Student: The target is dUTPase, an enzyme that hydrolyzes dUTP, and this sequence may be one domain of it: MNLKKLFELQRQLDERIEQEHPRQDGEDRLEKKILALAVEVGELANETRCFKFWSVKPPSEQAVILEEYADVLRFGLSIGLDILDEMYLDFFPFHWDNITRQFIEIFARIGELGFVIKTGGKRWIKYEYEQLMRLIFGLAPLLGFTWEQVMDAYLRKNAINYERQDSGVY

The starting design is a 63-residue minibinder: MTKEEKLQAELKRLMEMAENGATEEEVEGVALAYLKEVAKTSLEDAQEANEEIMKVVDKYYPQ

The predicted pose of the binder on its target:
């Protein structure tokens, strides 16, 4: 897993977004990214349908689920660029024994990260970010994706976002 | 207790935990619970308390 390359690709995208949509004075884009990550995690969960015990509908097709996973990954990487001084992450992916638990734990860590960011203290921010990202990466094998599939989807999604930025379409 | 007295008590608690072999993760958990209670009334107070807590953490868990 080449996290350094992922962060570099994400940095290039984030810099273009900043150029085309300069932030307003006092704008807290980090908090907005944390909310966006939570929304994307919810959208991913919806495509898996893992929590819908009242329905017999199957999960969405793997390609759709993989695209939503790439969106989650994109926001996770973008947050890391805002909060980390160095792109060295010291963790291994981790997953619980089922998909529903994994999503619950991801949401819990998003909340914890949001709180430690507001109180400051870079070492606890880094720790909570690492705990969150180990769960996000650990989600991929639970969903049935190899790292190669994830990387390919991320690269396709990143290229699509560049095209939308160039045309003025999100 | 005054807010300063509560902070000093919390700092002492965290130091005793560290001296008794607690991991940084265990200290973080206790400290964050305290900070969340403080933040219910004042985010600024929680930020100031966190600055003092980081001094304790840096002393006992040097990077």
């Amino acid at each position: 897993m080449n996290l350094k390359k992922l962060f570099e690709l994400q940095r290039q995208l984030d810099e273009r977004i900043e150029q085309e949509h300069p932030r307003q004075d006092g704008e807290d884009r980090l908090e907005k990214k944390i909310l966006a990550l939570a929304v994307e995690v919810g959208e991913l969960a919806n495509e898996t349908r893992c929590f819908k015990f009242w329905s017999v509908k199957p999960p969405s097709e793997q390609a759709v689920i993989l695209e939503e996973y790439a969106d989650v990954l994109r926001f996770g990487l973008s947050i890391g660029l805002d909060i980390l001084d160095e792109m060295y992450l010291d963790f291994f992916p981790f997953h619980w024994d089922n998909i529903t638990r994994q999503f619950i734990e991801i949401f819990a860590r998003i909340g914890e990260l949001g709180f430690v960011i507001k109180t400051g203290g870079k070492r606890w921010i880094k720790y909570e970010y690492e705990q969150l990202m180990r769960l996000i990466f650990g989600l991929a094998p639970l969903l049935g994706f190899t790292w190669e599939q994830v990387m390919d989807a991320y690269l396709r999604k990143n290229a699509i976002n560049y095209e939308r930025q160039d045309s003025g379409v999100y | 207790m005054t807010k300063e007295e509560k902070l000093q008590a919390e700092l002492k608690r965290l130091m005793e935990m560290a001296e008794n072999g607690a991991t940084e993760e265990e200290v973080e958990g206790v400290a964050l619970a305290y900070l969340k209670e403080v933040a219910k009334t004042s985010l600024e107070d929680a930020q100031e308390a966190n600055e003092e807590i980081m001094k304790v953490v840096d002393k006992y868990y040097p990077q």

Where does it sit on the target?

Tutor: Its second and third helices and its tail lie against a helix, loop and helix running from target E112 to E128. The site offers aromatic rings at F115, W124 and Y127, positive charges at K118 and R123, and negative ones at E112 and E128. Every residue I number above 100 is the target's, and the rest are the binder's. All the structures and outcomes here are computed, with none measured in a lab.

Student: Taking the starting design as the current lead, is the V57F mutant an upgrade or a downgrade for binding?

Tutor: A predicted downgrade. V57, in helix 3, rests against R123. With phenylalanine there, no reliable binding arrangement emerges. The larger ring may be hard to accommodate in this design, but the contacts don't show why. V57 stays.

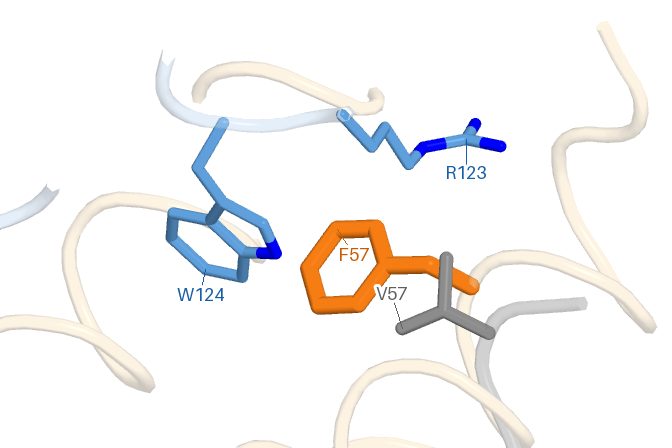
V57F beside target R123 and W124, with the old side chain gray, the new one orange and the target's residues blue. In every panel, a dashed line is a polar contact in that particular model; some don't hold up in repeat predictions, and the text doesn't count them.

Student: Should I expect E24K to leave binding intact, or change it?

Tutor: Expect a change, much for the worse. E24, in helix 2, forms a salt bridge with R123, and the mutant has no convincing placement on the target. Lysine presumably replaces that attraction with repulsion between two positive charges. We keep E24.

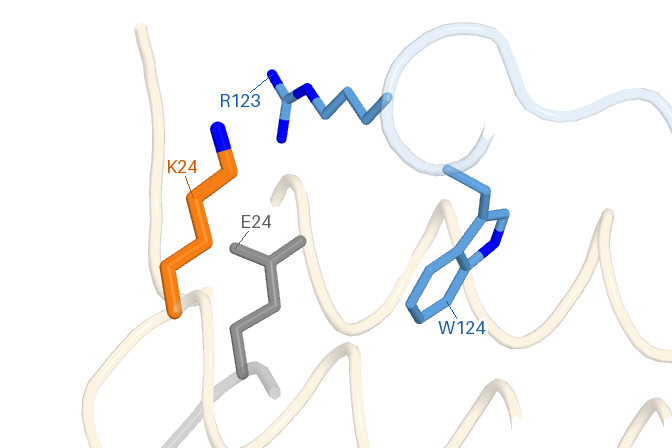
E24K with target R123 and W124.

Student: Does L32I make this a weaker binder?

Tutor: Not weaker, just about equivalent in the prediction. L32, in helix 2, lies against F115, V116 and W124, and isoleucine reaches the same residues. This hydrophobic patch seems to accept either branching pattern at that size. With nothing gained, L32 stays.

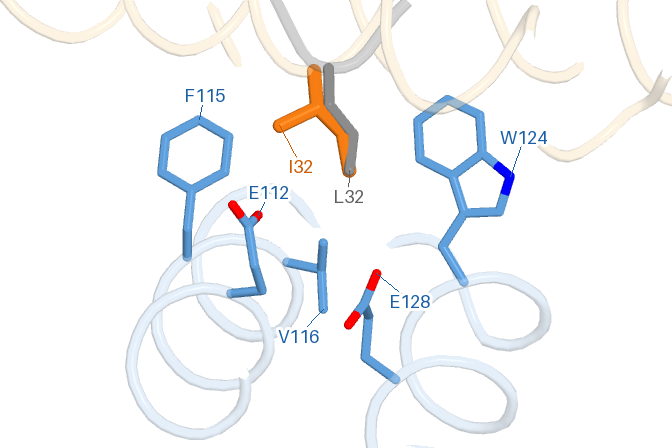
L32I among target E112, F115, V116, W124 and E128.

Student: Were the binder to carry K36S, how would it fare against the current lead?

Tutor: Likely far worse. K36, in helix 2, does two jobs: its charged tip pairs with E112, and it also leans on F115. Serine is too short and uncharged to take over, which may be why the mutant finds no dependable fit. The lysine remains.

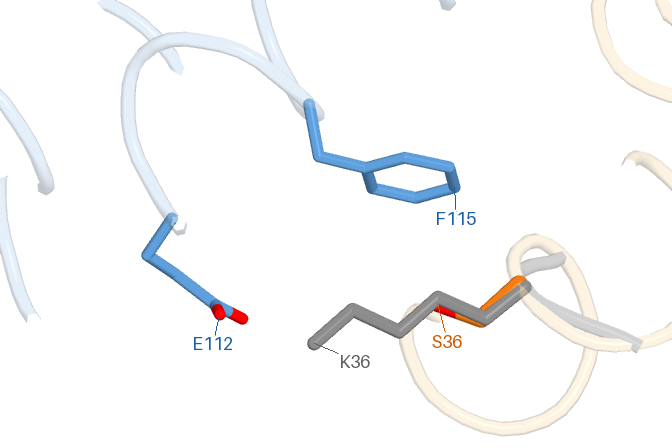
K36S laid onto the earlier design's pose, near target E112 and F115.

Student: Is M54W tolerated without loss of affinity?

Tutor: No, predicted affinity falls sharply. M54, in helix 3, nestles against R123 and W124, whereas the tryptophan mutant cannot be placed with confidence. A flexible methionine can follow the contour of the target's loop, and a broad, rigid ring probably cannot. M54 is kept.

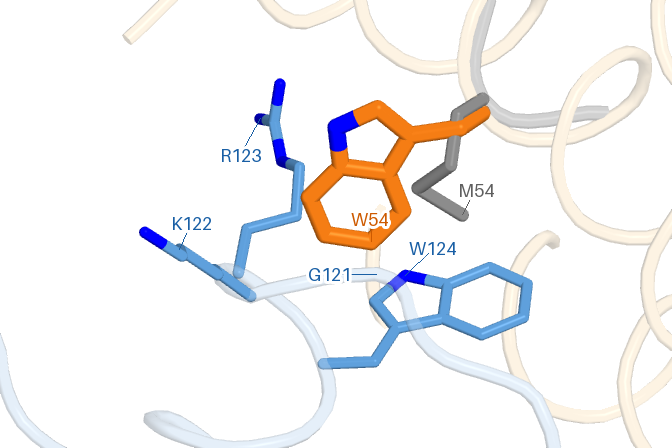
M54W laid onto the earlier design's pose, beside target G121, K122, R123 and W124.

Student: Is E28Y an upgrade or a downgrade?

Tutor: A predicted upgrade. E28, in helix 2, touches W124 and Y127 but puts its negative charge close to E128. Tyrosine keeps both aromatic neighbors, adds contact with E128 and hydrogen-bonds to it. Turning a repulsion into a hydrogen bond plausibly outweighs the packing lost elsewhere, between L32 and both V116 and W124, and between N50 and T119. This mutant becomes the current lead.

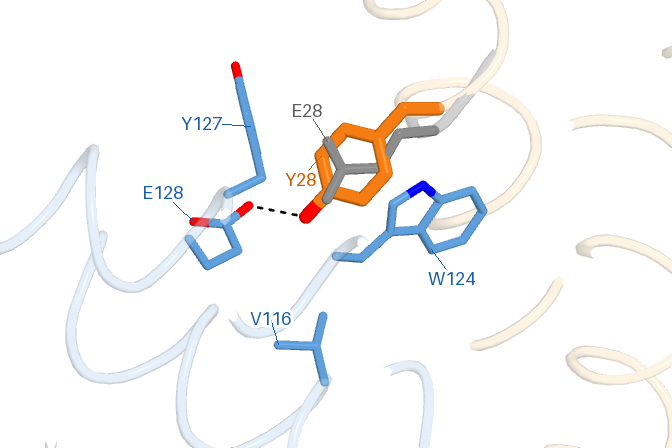
E28Y with target V116, W124, Y127 and E128.

Student: With Y28 in place, should I expect V57F to change binding?

Tutor: Expect it to stay about intact. Valine touches R123, and phenylalanine now settles against both R123 and W124. The ring fits in this background, though its extra contact brings no clear benefit, so the current lead keeps V57.

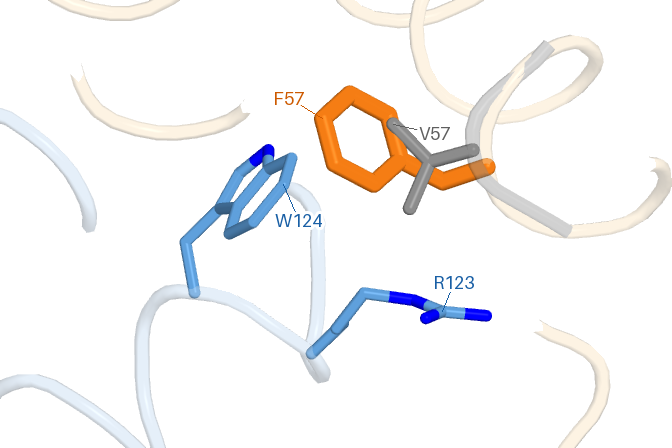
V57F in the Y28 design, next to target R123 and W124.

Student: Can you tell me whether Y28F weakens binding?

Tutor: Yes, it is predicted to be much weaker. Phenylalanine still lies against W124, Y127 and E128, but the hydrogen bond to E128 is gone. The two side chains differ only by a hydroxyl, so that group looks crucial, probably because it gives the neighboring carboxylate a polar partner. Y28 stays.

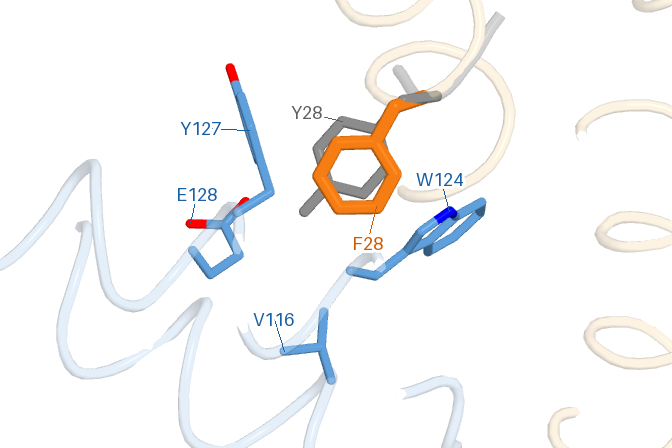
Y28F facing target V116, W124, Y127 and E128.

Student: How would Y28L fare against the current lead?

Tutor: Likely far worse, with no trustworthy pose. Leucine gives up both the ring that meets W124 and Y127 and the hydroxyl that bonds to E128. As with phenylalanine, a purely hydrophobic side chain seems insufficient here, and we keep the tyrosine.

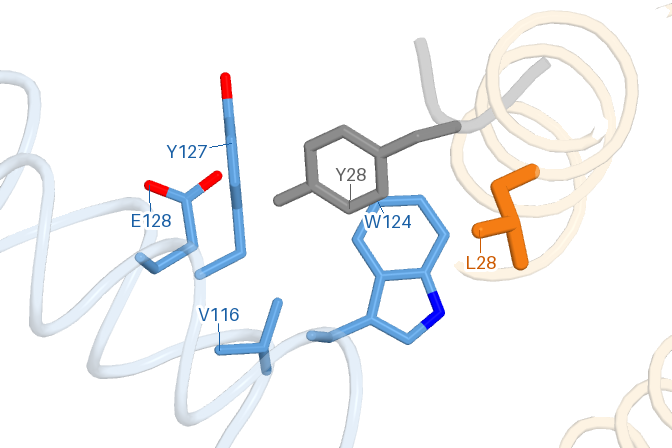
Y28L near target V116, W124, Y127 and E128.

Student: Is M15K tolerated without loss of affinity?

Tutor: Yes, with predicted affinity about unchanged. Position 15 is in helix 1, and neither methionine nor lysine makes lasting contact with the target, which probably explains why the added charge matters so little. The mutation isn't carried forward.

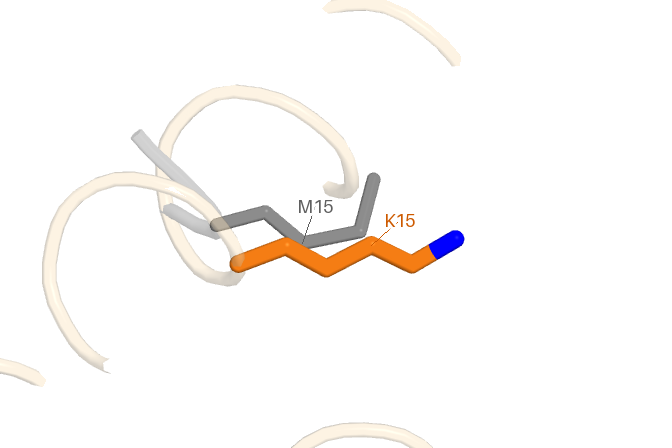
M15K, with no target residue close enough to be drawn.

Student: Are N50M and Y61W together an upgrade or a downgrade?

Tutor: An upgrade, as modelled. N50, in helix 3, only grazes T119, G120, G121 and W124, while methionine packs against them all. Glycines leave the loop's backbone exposed, so a long, pliable side chain can lie close to it. In the tail, W61 keeps the hydrogen bond that Y61 made to R123 through its own backbone. E24 also gains a hydrogen bond to W124, and M54 reaches G121. The local change is more visible at position 50, but the gain belongs to the pair, and both enter the current lead.

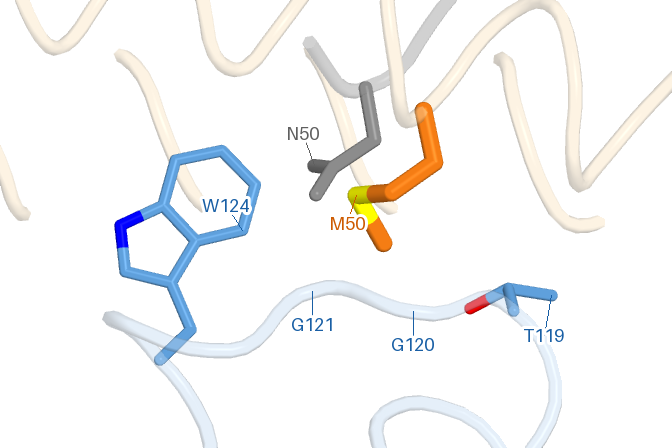
N50M against target T119, G120, G121 and W124.

Student: Should I expect A31V with L43N to leave binding intact?

Tutor: No, expect a large change for the worse. In helix 2, valine touches W124 just as A31 did. In helix 3, L43 rests on K118, but asparagine hardly reaches it. I53 also loses W124, and M54 loses G121. The polar asparagine may be a poor partner for lysine's hydrocarbon stem, or valine may crowd W124; this mutant can't separate the two. Neither mutation is kept.

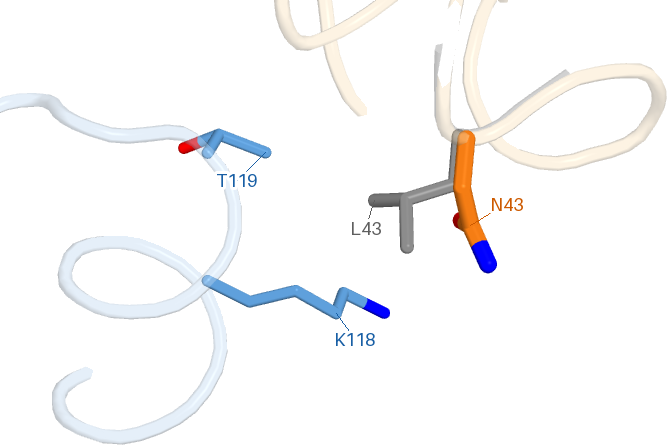
L43N beside target K118 and T119.

Student: Would L32E make it a weaker binder?

Tutor: Yes, a far weaker one by prediction. In the current lead, L32 lies on F115. Glutamate instead touches E112 and W124, placing its charge near both E112 and E128. Y28 loses its packing and hydrogen bond with E128, and E24 its bond to W124. New contacts from E25 to Y127 and from L35 to W124 don't make up for this. Repulsion from the two target acids is the likely cause, and L32 stays.

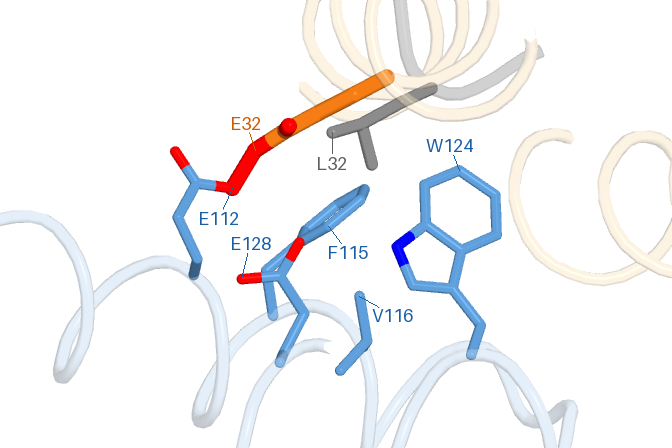
L32E among target E112, F115, V116, W124 and E128.

Student: Were the binder to carry Q47D, how would it compare?

Tutor: Likely far worse than the current lead. Q47, in helix 3, hydrogen-bonds to the backbone of K118 and rests on T119, while the mutant has no credible docked position. Aspartate is shorter and lacks glutamine's amide hydrogens, so it probably can't supply that bond. Q47 is retained.

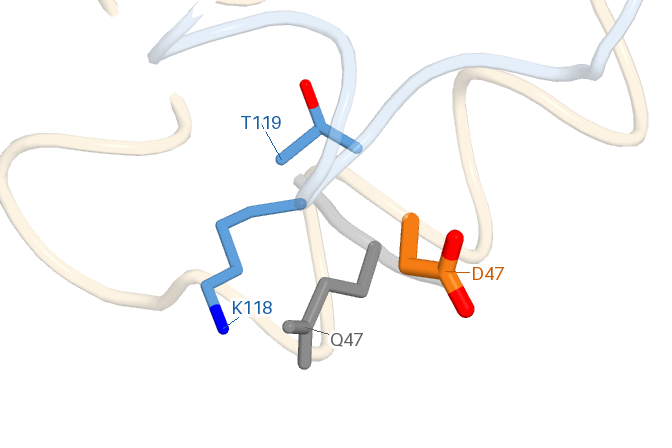
Q47D with target K118 and T119.

Student: With M50 and W61 present, is Y28L tolerated?

Tutor: No, a great deal of predicted affinity is lost. Here Y28 touches V116, W124, Y127 and E128 and bonds to E128, and leucine again leaves the complex unresolved. The better packing along the target's loop apparently can't stand in for the tyrosine, which stays.

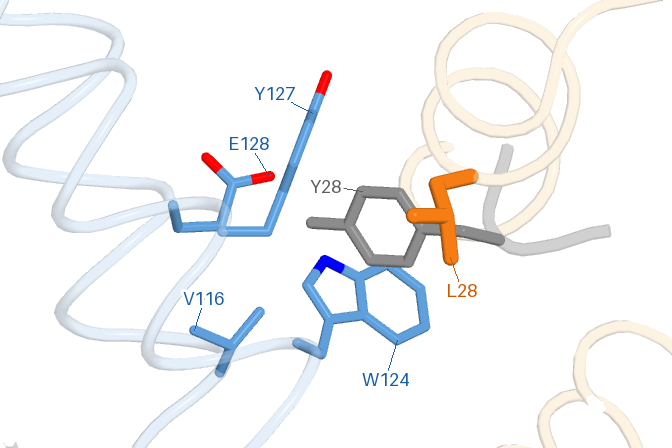
Y28L in the M50 and W61 design, near target V116, W124, Y127 and E128.

Student: Is M50E an upgrade or a downgrade?

Tutor: A predicted downgrade. Glutamate keeps contact with T119, G120 and W124, and trades methionine's packing on G121 for a hydrogen bond to its backbone. Meanwhile E24 loses its bond to W124, M54 loses G121, and V57 loses R123. One new bond probably doesn't repay the looser fit and the cost of partly burying a charge. We keep M50.

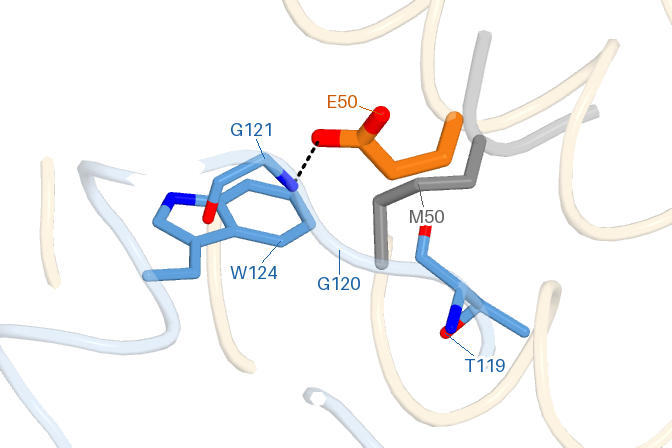
M50E along target T119, G120, G121 and W124.

Student: Should I expect L43E with M50V to change binding?

Tutor: Yes, expect a change for the worse. E43 only brushes K118, where leucine packed, and forms no salt bridge despite the opposite charges. The shorter V50 holds T119 and G120 but misses G121 and W124, and E24 loses its bond to W124. Both positions give up packing, so either could be responsible. The current lead stands.

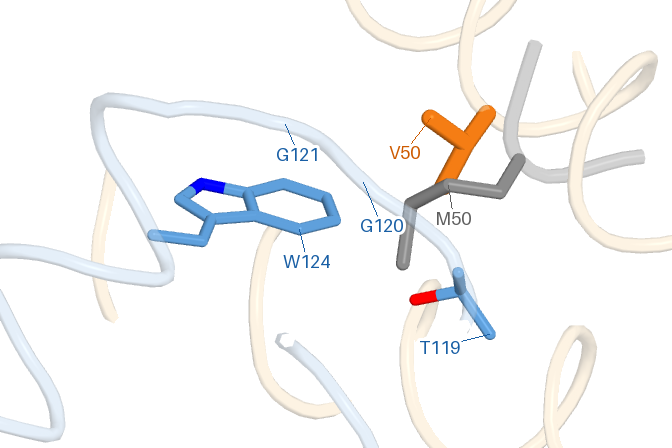
M50V beside target T119, G120, G121 and W124.

Student: Does L32F weaken the binder?

Tutor: Yes, it is predicted to be weaker. Leucine touches F115, and phenylalanine adds E112 and V116, so contacts alone don't explain the drop. Since isoleucine was accepted earlier, the ring may be too bulky, or poorly suited to lying beside the charged E112. L32 remains.

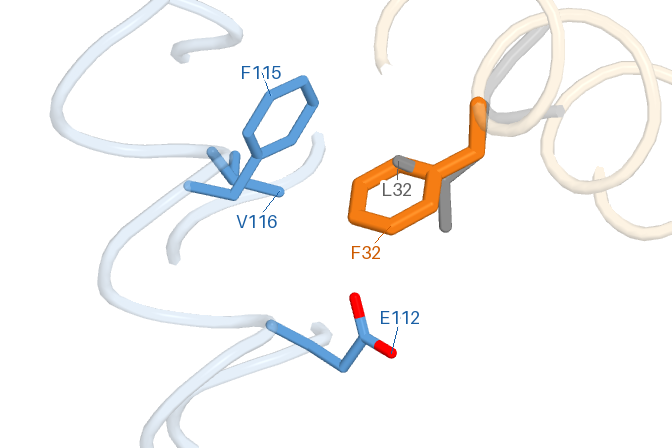
L32F with target E112, F115 and V116.

Student: Were the current lead, with Y28, M50 and W61, to carry V57F, how would it fare?

Tutor: Likely better. V57 now touches both R123 and W124. F57 keeps both and adds a hydrogen bond from its own backbone to R123, although A31 and I53 lose contact with W124 and E24 loses its bond there. The same mutation was harmful at the start and neutral with Y28 alone, so the surrounding changes may position the ring and backbone more favorably. F57 is carried forward.

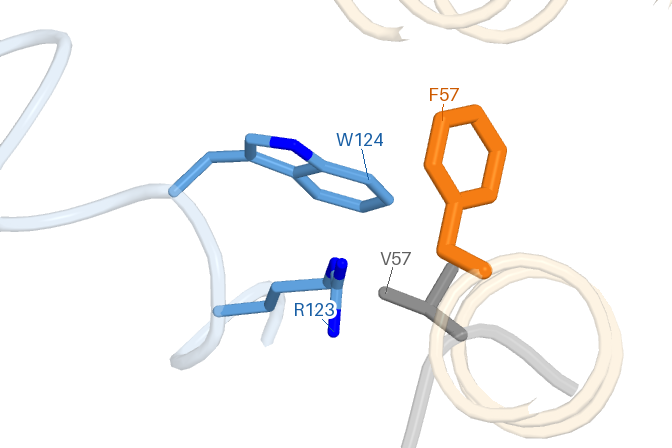
V57F in the Y28, M50 and W61 design, against target R123 and W124.

Student: Which design comes out best overall?

Tutor: That one, carrying E28Y, N50M, V57F and Y61W. It has a confidently modelled interface and is predicted to bind far better than the start. Its sequence is: MTKEEKLQAELKRLMEMAENGATEEEVYGVALAYLKEVAKTSLEDAQEAMEEIMKVFDKYWPQ

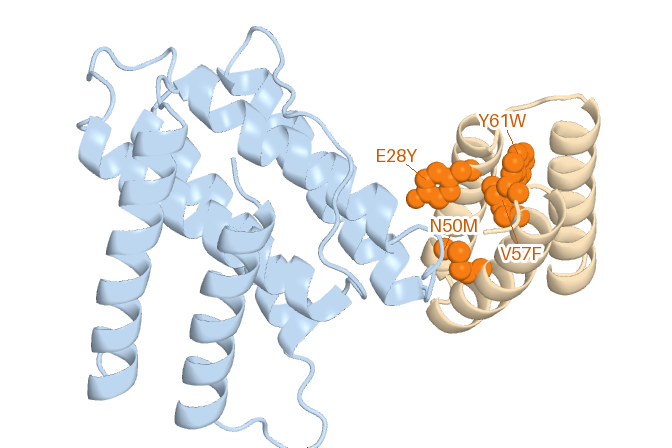
The whole final complex, with the target pale blue, the binder pale orange and the side chains that differ from the start as orange spheres.

Student: So what does this target want from a binder?

Tutor: On helix 2, the predictions favor an acid at 24 for R123, a lysine at 36 for E112 and F115, and a tyrosine at 28 that meets W124 and Y127 while bonding to E128. Position 32 suits a medium-sized aliphatic side chain on F115.

On helix 3, they favor glutamine at 47 for the backbone of K118, and flexible methionines at 50 and 54 along the loop. Leucine at 43 looks useful, though it was only changed alongside other positions. Phenylalanine at 57 helps once Y28, M50 and W61 are present, joining D58, W61 and Q63 around R123.

They disfavor a positive charge at 24, acids at 28, 32, 47 or 50, serine at 36, bulky rings at 32 or 54, and replacing Y28 with a hydrophobic side chain that offers E128 no hydrogen bond.